Shaping a small binder against a helical face of D-aminoacyl-tRNA deacylase

A tyrosine flanked by glutamates marks a helical patch on bacterial D-aminoacyl-tRNA deacylase, the enzyme that removes D-amino acids from mischarged tRNA. This patch is the target site for a 93-residue minibinder. All structures and outcomes described here are computed predictions, and none has been measured.

The target sequence is: MKAVIQRVSSARLEAEGKLVSEIGKGLVVYFGVGKGDTEKQAQYFAKKIPALRIFEDENGKTNRSIADVGGEVLFVSQFTLYGNASHGNRPDFLEAETPARAEELYCYTAELLQAAVPLKRGVFGADMKITQVNEGPFTLILEKKNEE

The starting binder is: GELRARVTPTAVLPDGEQELEVTVYEDDDPDSPDAKTVTITIDKAGSKTPEARAVAIDLGDGLAVVLFRITAPDPDADPGEIEARATRVDRVN

Predicted structure:
Amino acid sequence: MKAVIQRVSSARLEAEGKLVSEIGKGLVVYFGVGKGDTEKQAQYFAKKIPALRIFEDENGKTNRSIADVGGEVLFVSQFTLYGNASHGNRPDFLEAETPARAEELYCYTAELLQAAVPLKRGVFGADMKITQVNEGPFTLILEKKNEE
Amino acid sequence: GELRARVTPTAVLPDGEQELEVTVYEDDDPDSPDAKTVTITIDKAGSKTPEARAVAIDLGDGLAVVLFRITAPDPDADPGEIEARATRVDRVN
Repeated sequence: MKAVIQRVSSARLEAEGKLVSEIGKGLVVYFGVGKGDTEKQAQYFAKKIPALRIFEDENGKTNRSIADVGGEVLFVSQFTLYGNASHGNRPDFLEAETPARAEELYCYTAELLQAAVPLKRGVFGADMKITQVNEGPFTLILEKKNEE
Repeated sequence: GELRARVTPTAVLPDGEQELEVTVYEDDDPDSPDAKTVTITIDKAGSKTPEARAVAIDLGDGLAVVLFRITAPDPDADPGEIEARATRVDRVN
């Protein structure tokens, strides 16, 4: 299971030419489900993301959580995080989970996150246009592998 | 005990919004005083794509997350179906 987490001052998500979700200060989380992932990995991400101390305090140090700053999460399904282009210029996605199971774990993780932090969602499987203003910038990559 | 989910109704209409009651319970007793029920709204109008949904239910000492798959209705033959399972997530320390 993988996430790319970007600190933003704002973000907007459109699908089919319509505004679906919008956040102010917070995080855009691009979330991918890998083969063999379970609810166990989802629980790790749902616990970890709200607890991250990646917002600046008065001294410019990353000591504040998203709750400390009153922030929101924009939670976006992104299977292409499992893209592999190491063997050519066309990526494969062999390590990504099936769409059906990935949607299950995306929804599962979103419900857990929503219980801990204000959450807005993308549209699973849709073409999405995302506009965001990265703050910092600050980008973090999280991965939790299946333990067999 | 093992946490279970009941979804009522179990059939998805081909059009319009419908409400589902989601009950989580233990010991094969959905009518227990300890059972928890929430209502969700779904809309499958014109959709031919199966989808997953999840709902978190507060148990007091943790969460029950009910994960359910909704099959696409077949407008020529059958309504969509709902399959559901529940997992307990303990509160973080």

The binder meets the site with three strands. On strand 4, Ala52 lies against target Glu103 and Glu104, Ala54 rests on Cys107 and Glu111, and Ala56 makes a backbone hydrogen bond to Glu111. On strand 5, Val65 touches target Tyr108 and Leu112, while Leu67 and Arg69 meet Glu104. On strand 6, Arg85 pairs with target Glu39, Thr87 hydrogen-bonds to Tyr108, Val89 contacts Gln43 and Leu112, and Val92 reaches Lys47. Each candidate is made from, and compared with, the best design so far, called the working design.

The first candidate changes binder Ala54 to Leu. This form is predicted to grip the target far less tightly. The alanine's methyl group sits against target Cys107 and Glu111, whereas with leucine no reliable bound arrangement emerges. The strand probably runs too close to the helix to admit a larger side chain.

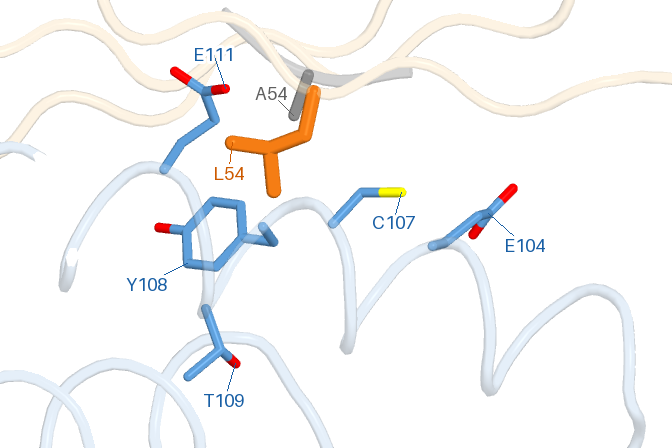
Binder Ala54 to Leu near target Cys107, Tyr108 and Glu111, with the old side chain gray, the new one orange and target residues blue. Only one of the repeated predictions is pictured each time, with dashes for its possible hydrogen bonds; a bond that most other predictions lack is treated as absent in the text.

Change binder Lys44 to Arg and the predicted binding becomes stronger. Neither side chain keeps a lasting contact with the target from this loop. Elsewhere, binder Ala56 now nestles against target Glu111, although the contacts do not show how the loop brings this about. Arg44 is carried forward.

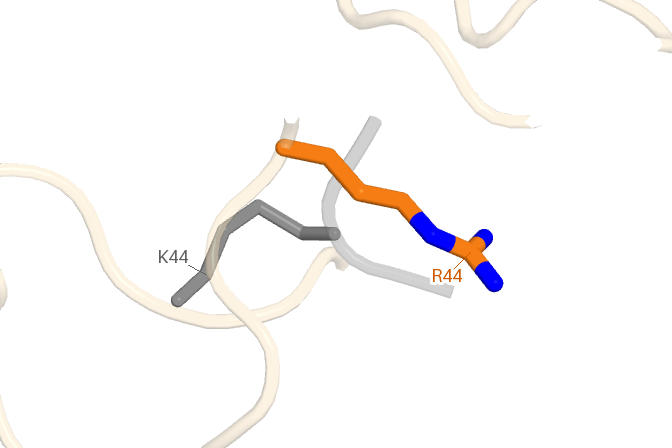
Binder Lys44 to Arg, with no target residue close enough to be drawn.

With binder Val65 to Phe and Arg69 to Val together, the computed affinity probably sinks far below that of the working design. Val65 fits against target Tyr108 and Leu112, and Arg69 by now forms salt bridges with Glu103 and Glu104 and a hydrogen bond to the backbone of Ala100. The candidate has no convincing placement on the target. Crowding by the ring, loss of the positive charge, or both could be responsible.

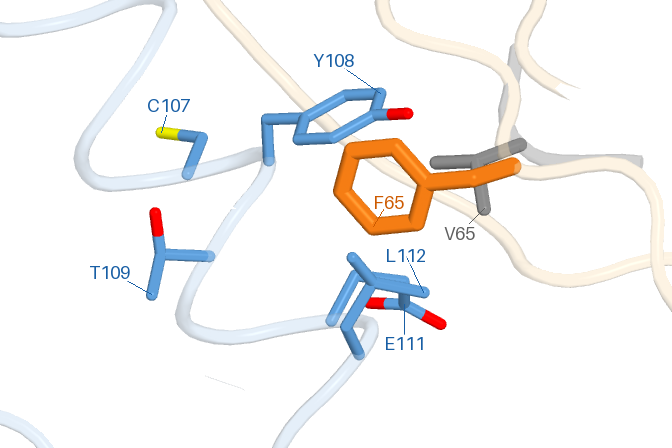
Binder Val65 to Phe near target Tyr108, Glu111 and Leu112.

The form of the binder carrying Leu67 to Asn and Thr87 to Asn is predicted to hold the target far more loosely. Asn67 keeps the leucine's contact with target Glu104, adds a hydrogen bond to its backbone and touches Tyr108. Asn87 lies against target Glu39 and Tyr108 but lacks the threonine's hydrogen bond to the tyrosine. Binder Ala52 and Ala56 also lose contacts, and Arg69 loses its salt bridge to target Glu104. The new hydrogen bond apparently cannot repay these losses, though neither mutation can be blamed alone.

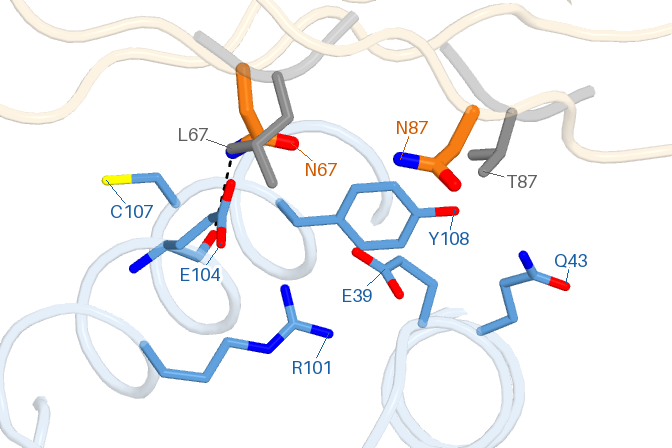
Binder Leu67 to Asn and Thr87 to Asn near target Glu39, Glu104 and Tyr108.

Mutate Ala56 to Asn and the binder ends up much weaker in the prediction. The alanine both touches target Glu111 and makes a backbone hydrogen bond to it, while the asparagine candidate yields no dependable complex. A backbone bond demands a close approach, which a longer side chain may obstruct.

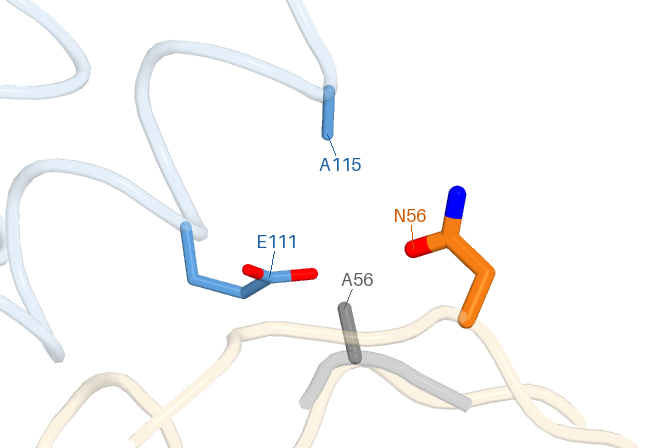
Binder Ala56 to Asn beside target Glu111 and Ala115.

For binder Ala52 to Tyr, the modelled affinity probably falls far below that of the working design. Alanine tucks against target Glu103 and Glu104, but with tyrosine the binder cannot be placed with confidence. An aromatic ring is likely too bulky for that space.

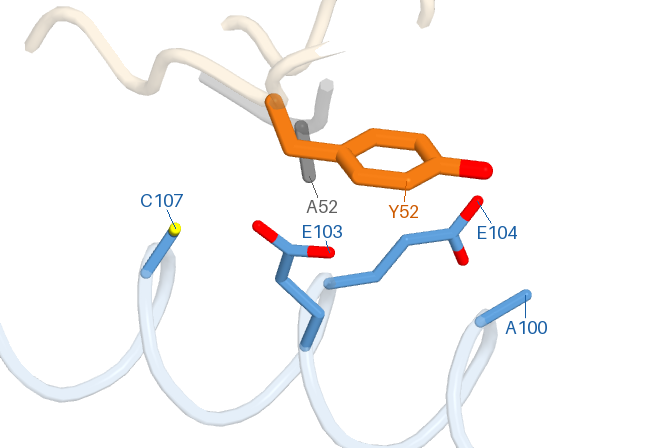
Binder Ala52 to Tyr near target Ala100, Glu103, Glu104 and Cys107.

The Thr87 to Ile form of the binder is expected to grip the target far less tightly. Isoleucine touches target Glu39 and Tyr108 but has no hydroxyl with which to keep the hydrogen bond to the tyrosine. Packing also lapses between binder Ala56 and target Glu111, and between binder Leu67 and target Glu104. Since isoleucine branches as threonine does, and the earlier asparagine also missed this bond, the small side chain with its hydroxyl seems to be what suits the position.

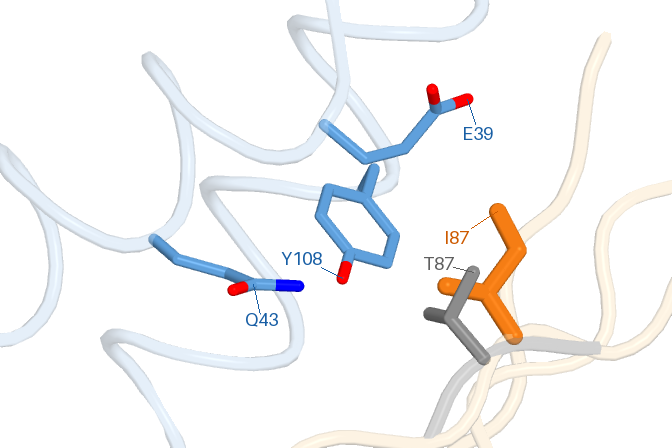
Binder Thr87 to Ile near target Glu39, Gln43 and Tyr108.

Change binder Ala52 to Val and the result is a weaker predicted binder. Valine retains the contacts with target Glu103 and Glu104 and adds Cys107, yet binder Ala56 no longer rests against Glu111. The extra bulk may lift the strand a little. The penalty is smaller than with tyrosine, which fits a cost that grows with side-chain size.

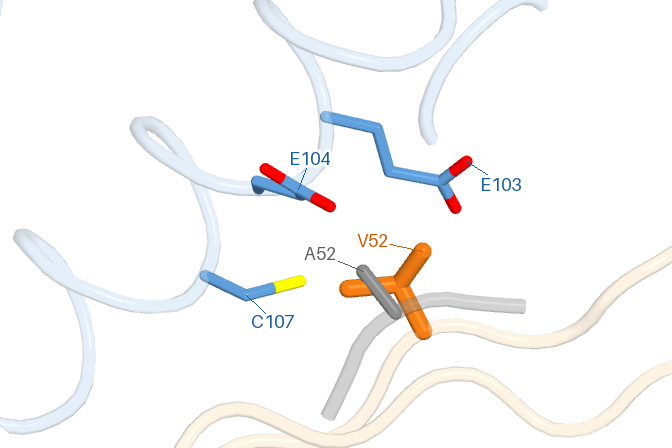
Binder Ala52 to Val beside target Glu103, Glu104 and Cys107.

With binder Arg85 to Ile, the predicted affinity probably drops far beneath that of the working design. The arginine forms salt bridges with target Glu39 and Glu104, despite lying near the like charge of Arg101. With isoleucine, no trustworthy binding mode appears. Attraction to the glutamates evidently matters more here than relief from that repulsion.

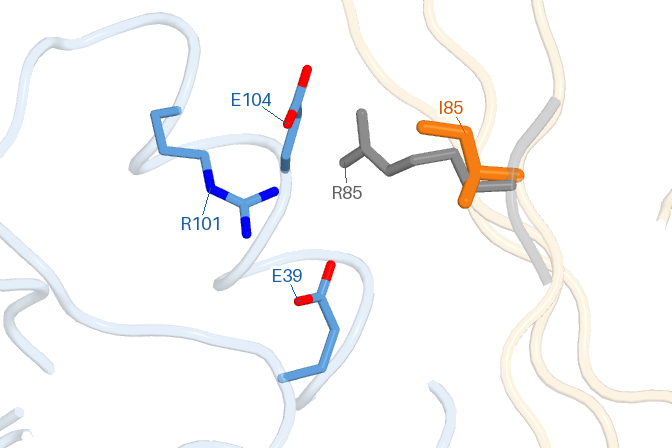
Binder Arg85 to Ile near target Glu39, Arg101 and Glu104.

The Val55 to Ala form of the binder is modelled as holding the target far less firmly. Both residues merely graze target Glu111, so direct contact explains little. However, binder Ala56 loses its packing against Glu111, Arg69 its bond to the backbone of target Ala100, and Arg85 its salt bridge to target Glu104. Valine favors strand structure more than alanine does, and may help keep the binding face in shape.

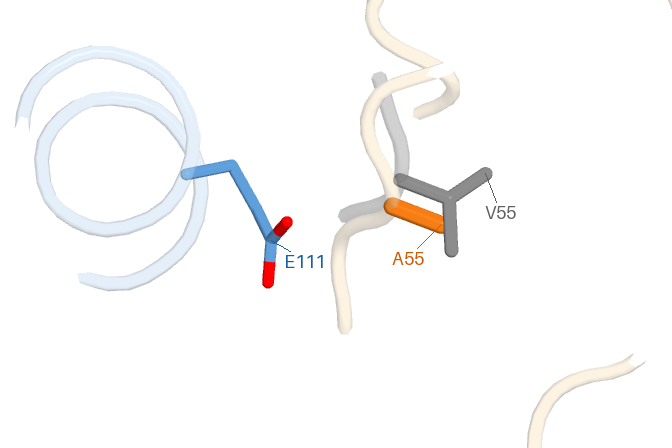
Binder Val55 to Ala beside target Glu111.

Introduce Pro75 to Leu and Ala86 to Pro together and the binder is predicted to end up stronger. Neither the loop position, 75, nor the strand 6 position, 86, steadily engages the target before or after. Nearby on strand 6, however, binder Arg88 gains a salt bridge with target Glu39, and binder Asp90 a hydrogen bond to Tyr108. Binder Arg85 is no longer close to target Arg101 and gives up its bridge to Glu104, while Arg69 loses its bond to Ala100. Proline may reshape the strand, but the effects of the two mutations cannot be separated. Both enter the working design.

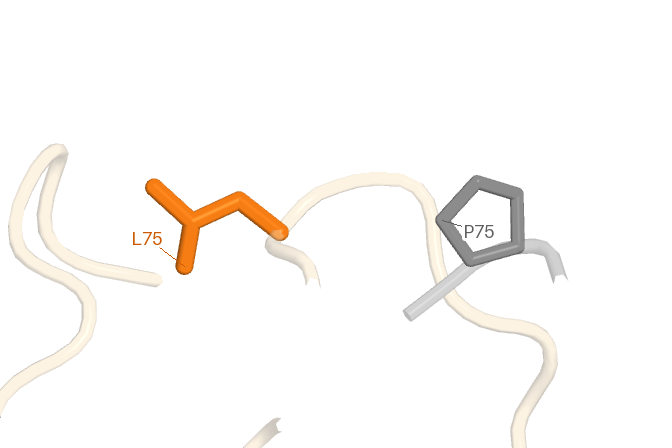
Binder Pro75 to Leu, with no target residue near enough to appear.

For binder Asp90 to Phe, the expected affinity probably sinks far below that of the new working design. Aspartate lies against target Tyr108 and hydrogen-bonds to it, whereas the phenylalanine candidate finds no convincing fit. Pairing two aromatic rings can look attractive, but this spot appears to favor a compact hydrogen-bond acceptor.

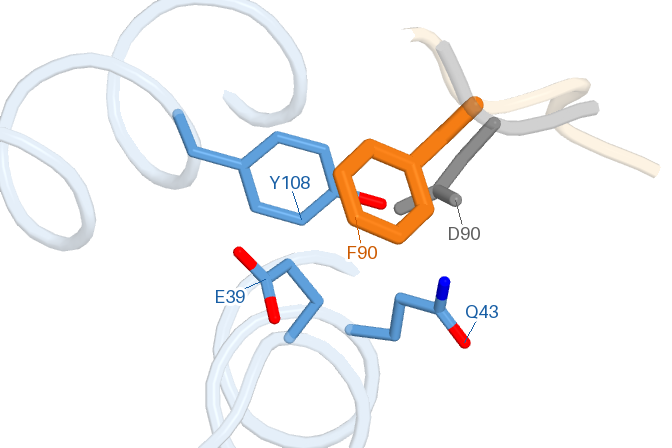
Binder Asp90 to Phe near target Glu39, Gln43 and Tyr108.

The Gly46 to Lys form of the binder is predicted to grip the target about as tightly as before. This loop position has no persistent target contact with either residue. Added positive charge seems to offer little without an acidic partner in reach, and Gly46 stays.

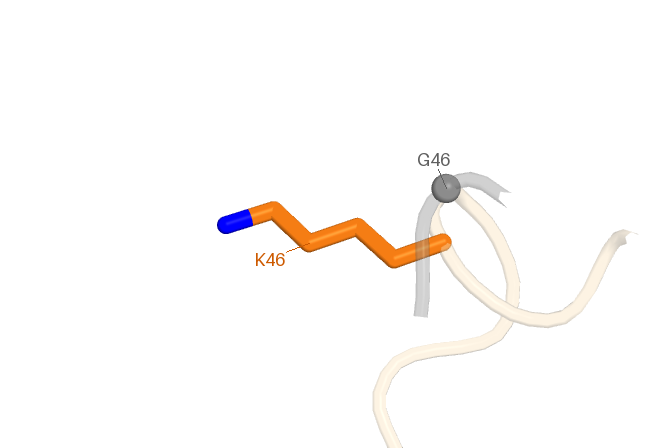
Binder Gly46 to Lys, with no target residue within drawing range.

Change binder Glu83 to Val and the computed binding remains much like that of the working design. Although it belongs to strand 6, neither residue stays in touch with the target, which probably explains why losing the charge matters so little. Glu83 is retained.

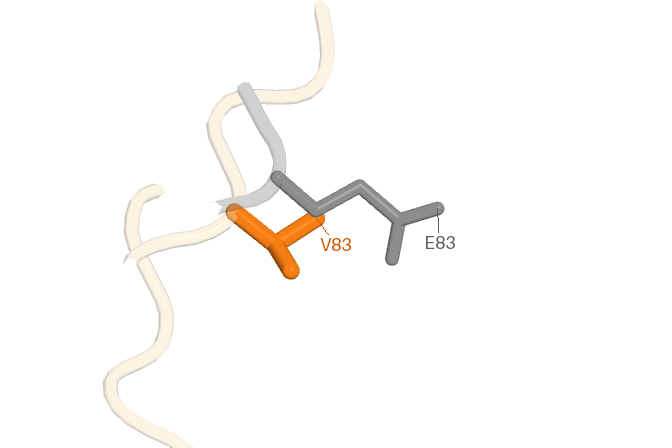
Binder Glu83 to Val, with no target residue close enough to show.

With binder Arg88 to Met, the modelled affinity probably falls far short of the working design's. Arginine leans on target Glu39 and forms a salt bridge with it, while methionine keeps no regular contact. Because methionine is also long and flexible, the missing charge is the likely cause.

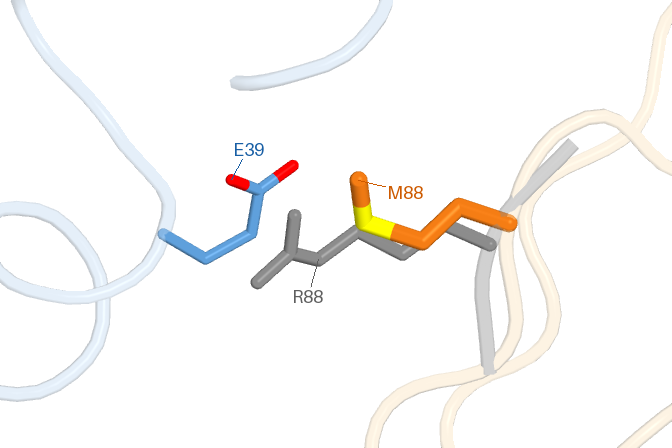
Binder Arg88 to Met near target Glu39.

The Glu51 to Tyr form of the binder is predicted to grip the target more tightly. The glutamate has no stable target contact, and the tyrosine only brushes target Glu103. Next door, binder Ala52 gains a backbone hydrogen bond to Glu103, although Ala54 loses touch with Glu111. Removing a negative charge beside an acidic helix, or adding a residue that favors strands, may let this stretch settle closer. Tyr51 joins the working design.

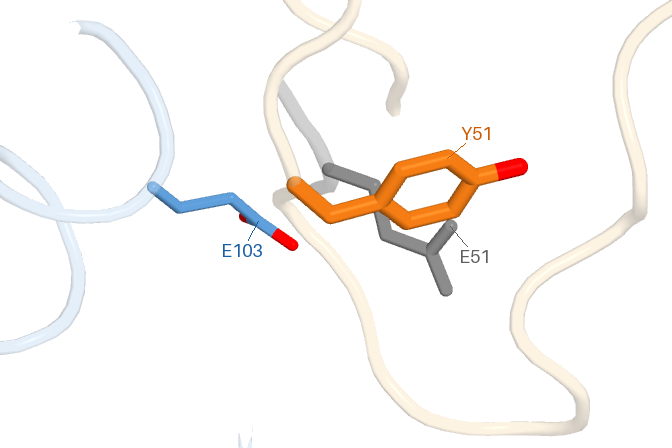
Binder Glu51 to Tyr beside target Glu103.

Combine Ala54 to Gly with Leu67 to Asn and the binder comes out weaker in the prediction. Alanine sits against target Cys107, whereas glycine only skims Cys107 and Glu111. Asn67 trades the leucine's packing against target Glu104 for a hydrogen bond to its backbone and a contact with Tyr108. Lost nonpolar contact or a more flexible strand could explain the decline, but neither mutation is tested alone.

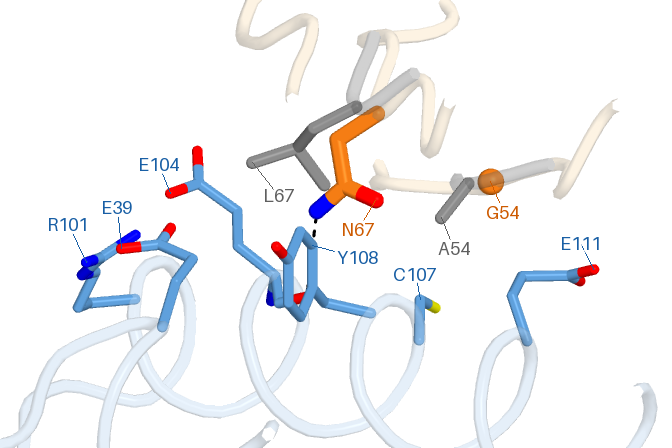
Binder Ala54 to Gly and Leu67 to Asn near target Glu104, Cys107, Tyr108 and Glu111.

The best design overall carries Lys44 to Arg, Glu51 to Tyr, Pro75 to Leu and Ala86 to Pro. It is predicted to bind far better than the starting binder, and its interface is modelled with confidence.

Its sequence is: GELRARVTPTAVLPDGEQELEVTVYEDDDPDSPDAKTVTITIDRAGSKTPYARAVAIDLGDGLAVVLFRITAPDLDADPGEIEARPTRVDRVN

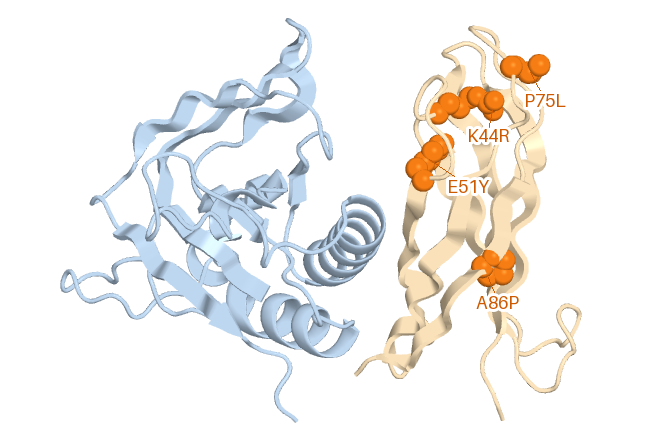
The whole final complex, with the target pale blue, the binder pale orange and side chains that differ from the start as orange spheres.

The predictions favor a binder that lays small side chains along the target helix from Glu103 to Glu111. Alanine suits binder positions 52, 54 and 56, where it accompanies backbone hydrogen bonds to those glutamates and every larger replacement tried fares worse. Beside this row, the aliphatic Val65 and Leu67 cover target Tyr108, Leu112 and Glu104, although they are changed only in paired mutations. Binder Val92 ends up against target Gln43 and Leu112.

Around this core, the predictions favor positive charges that reach the target's glutamates and a small hydrogen-bonding partner for its tyrosine. In the final model, binder Arg88 pairs with target Glu39, Arg53 with Glu103, and Asp90 with Tyr108. Binder Arg85 and Thr87 fill similar roles earlier, and replacing either with isoleucine is costly at that stage.

The changes to avoid are bulk in the alanine row, hydrophobic substitutes for these polar partners, and trimming of the apparently supportive Val55. None of the retained mutations makes more than a glancing contact itself, so the predicted gains seem to come from how the binder presents its existing contact residues to the target.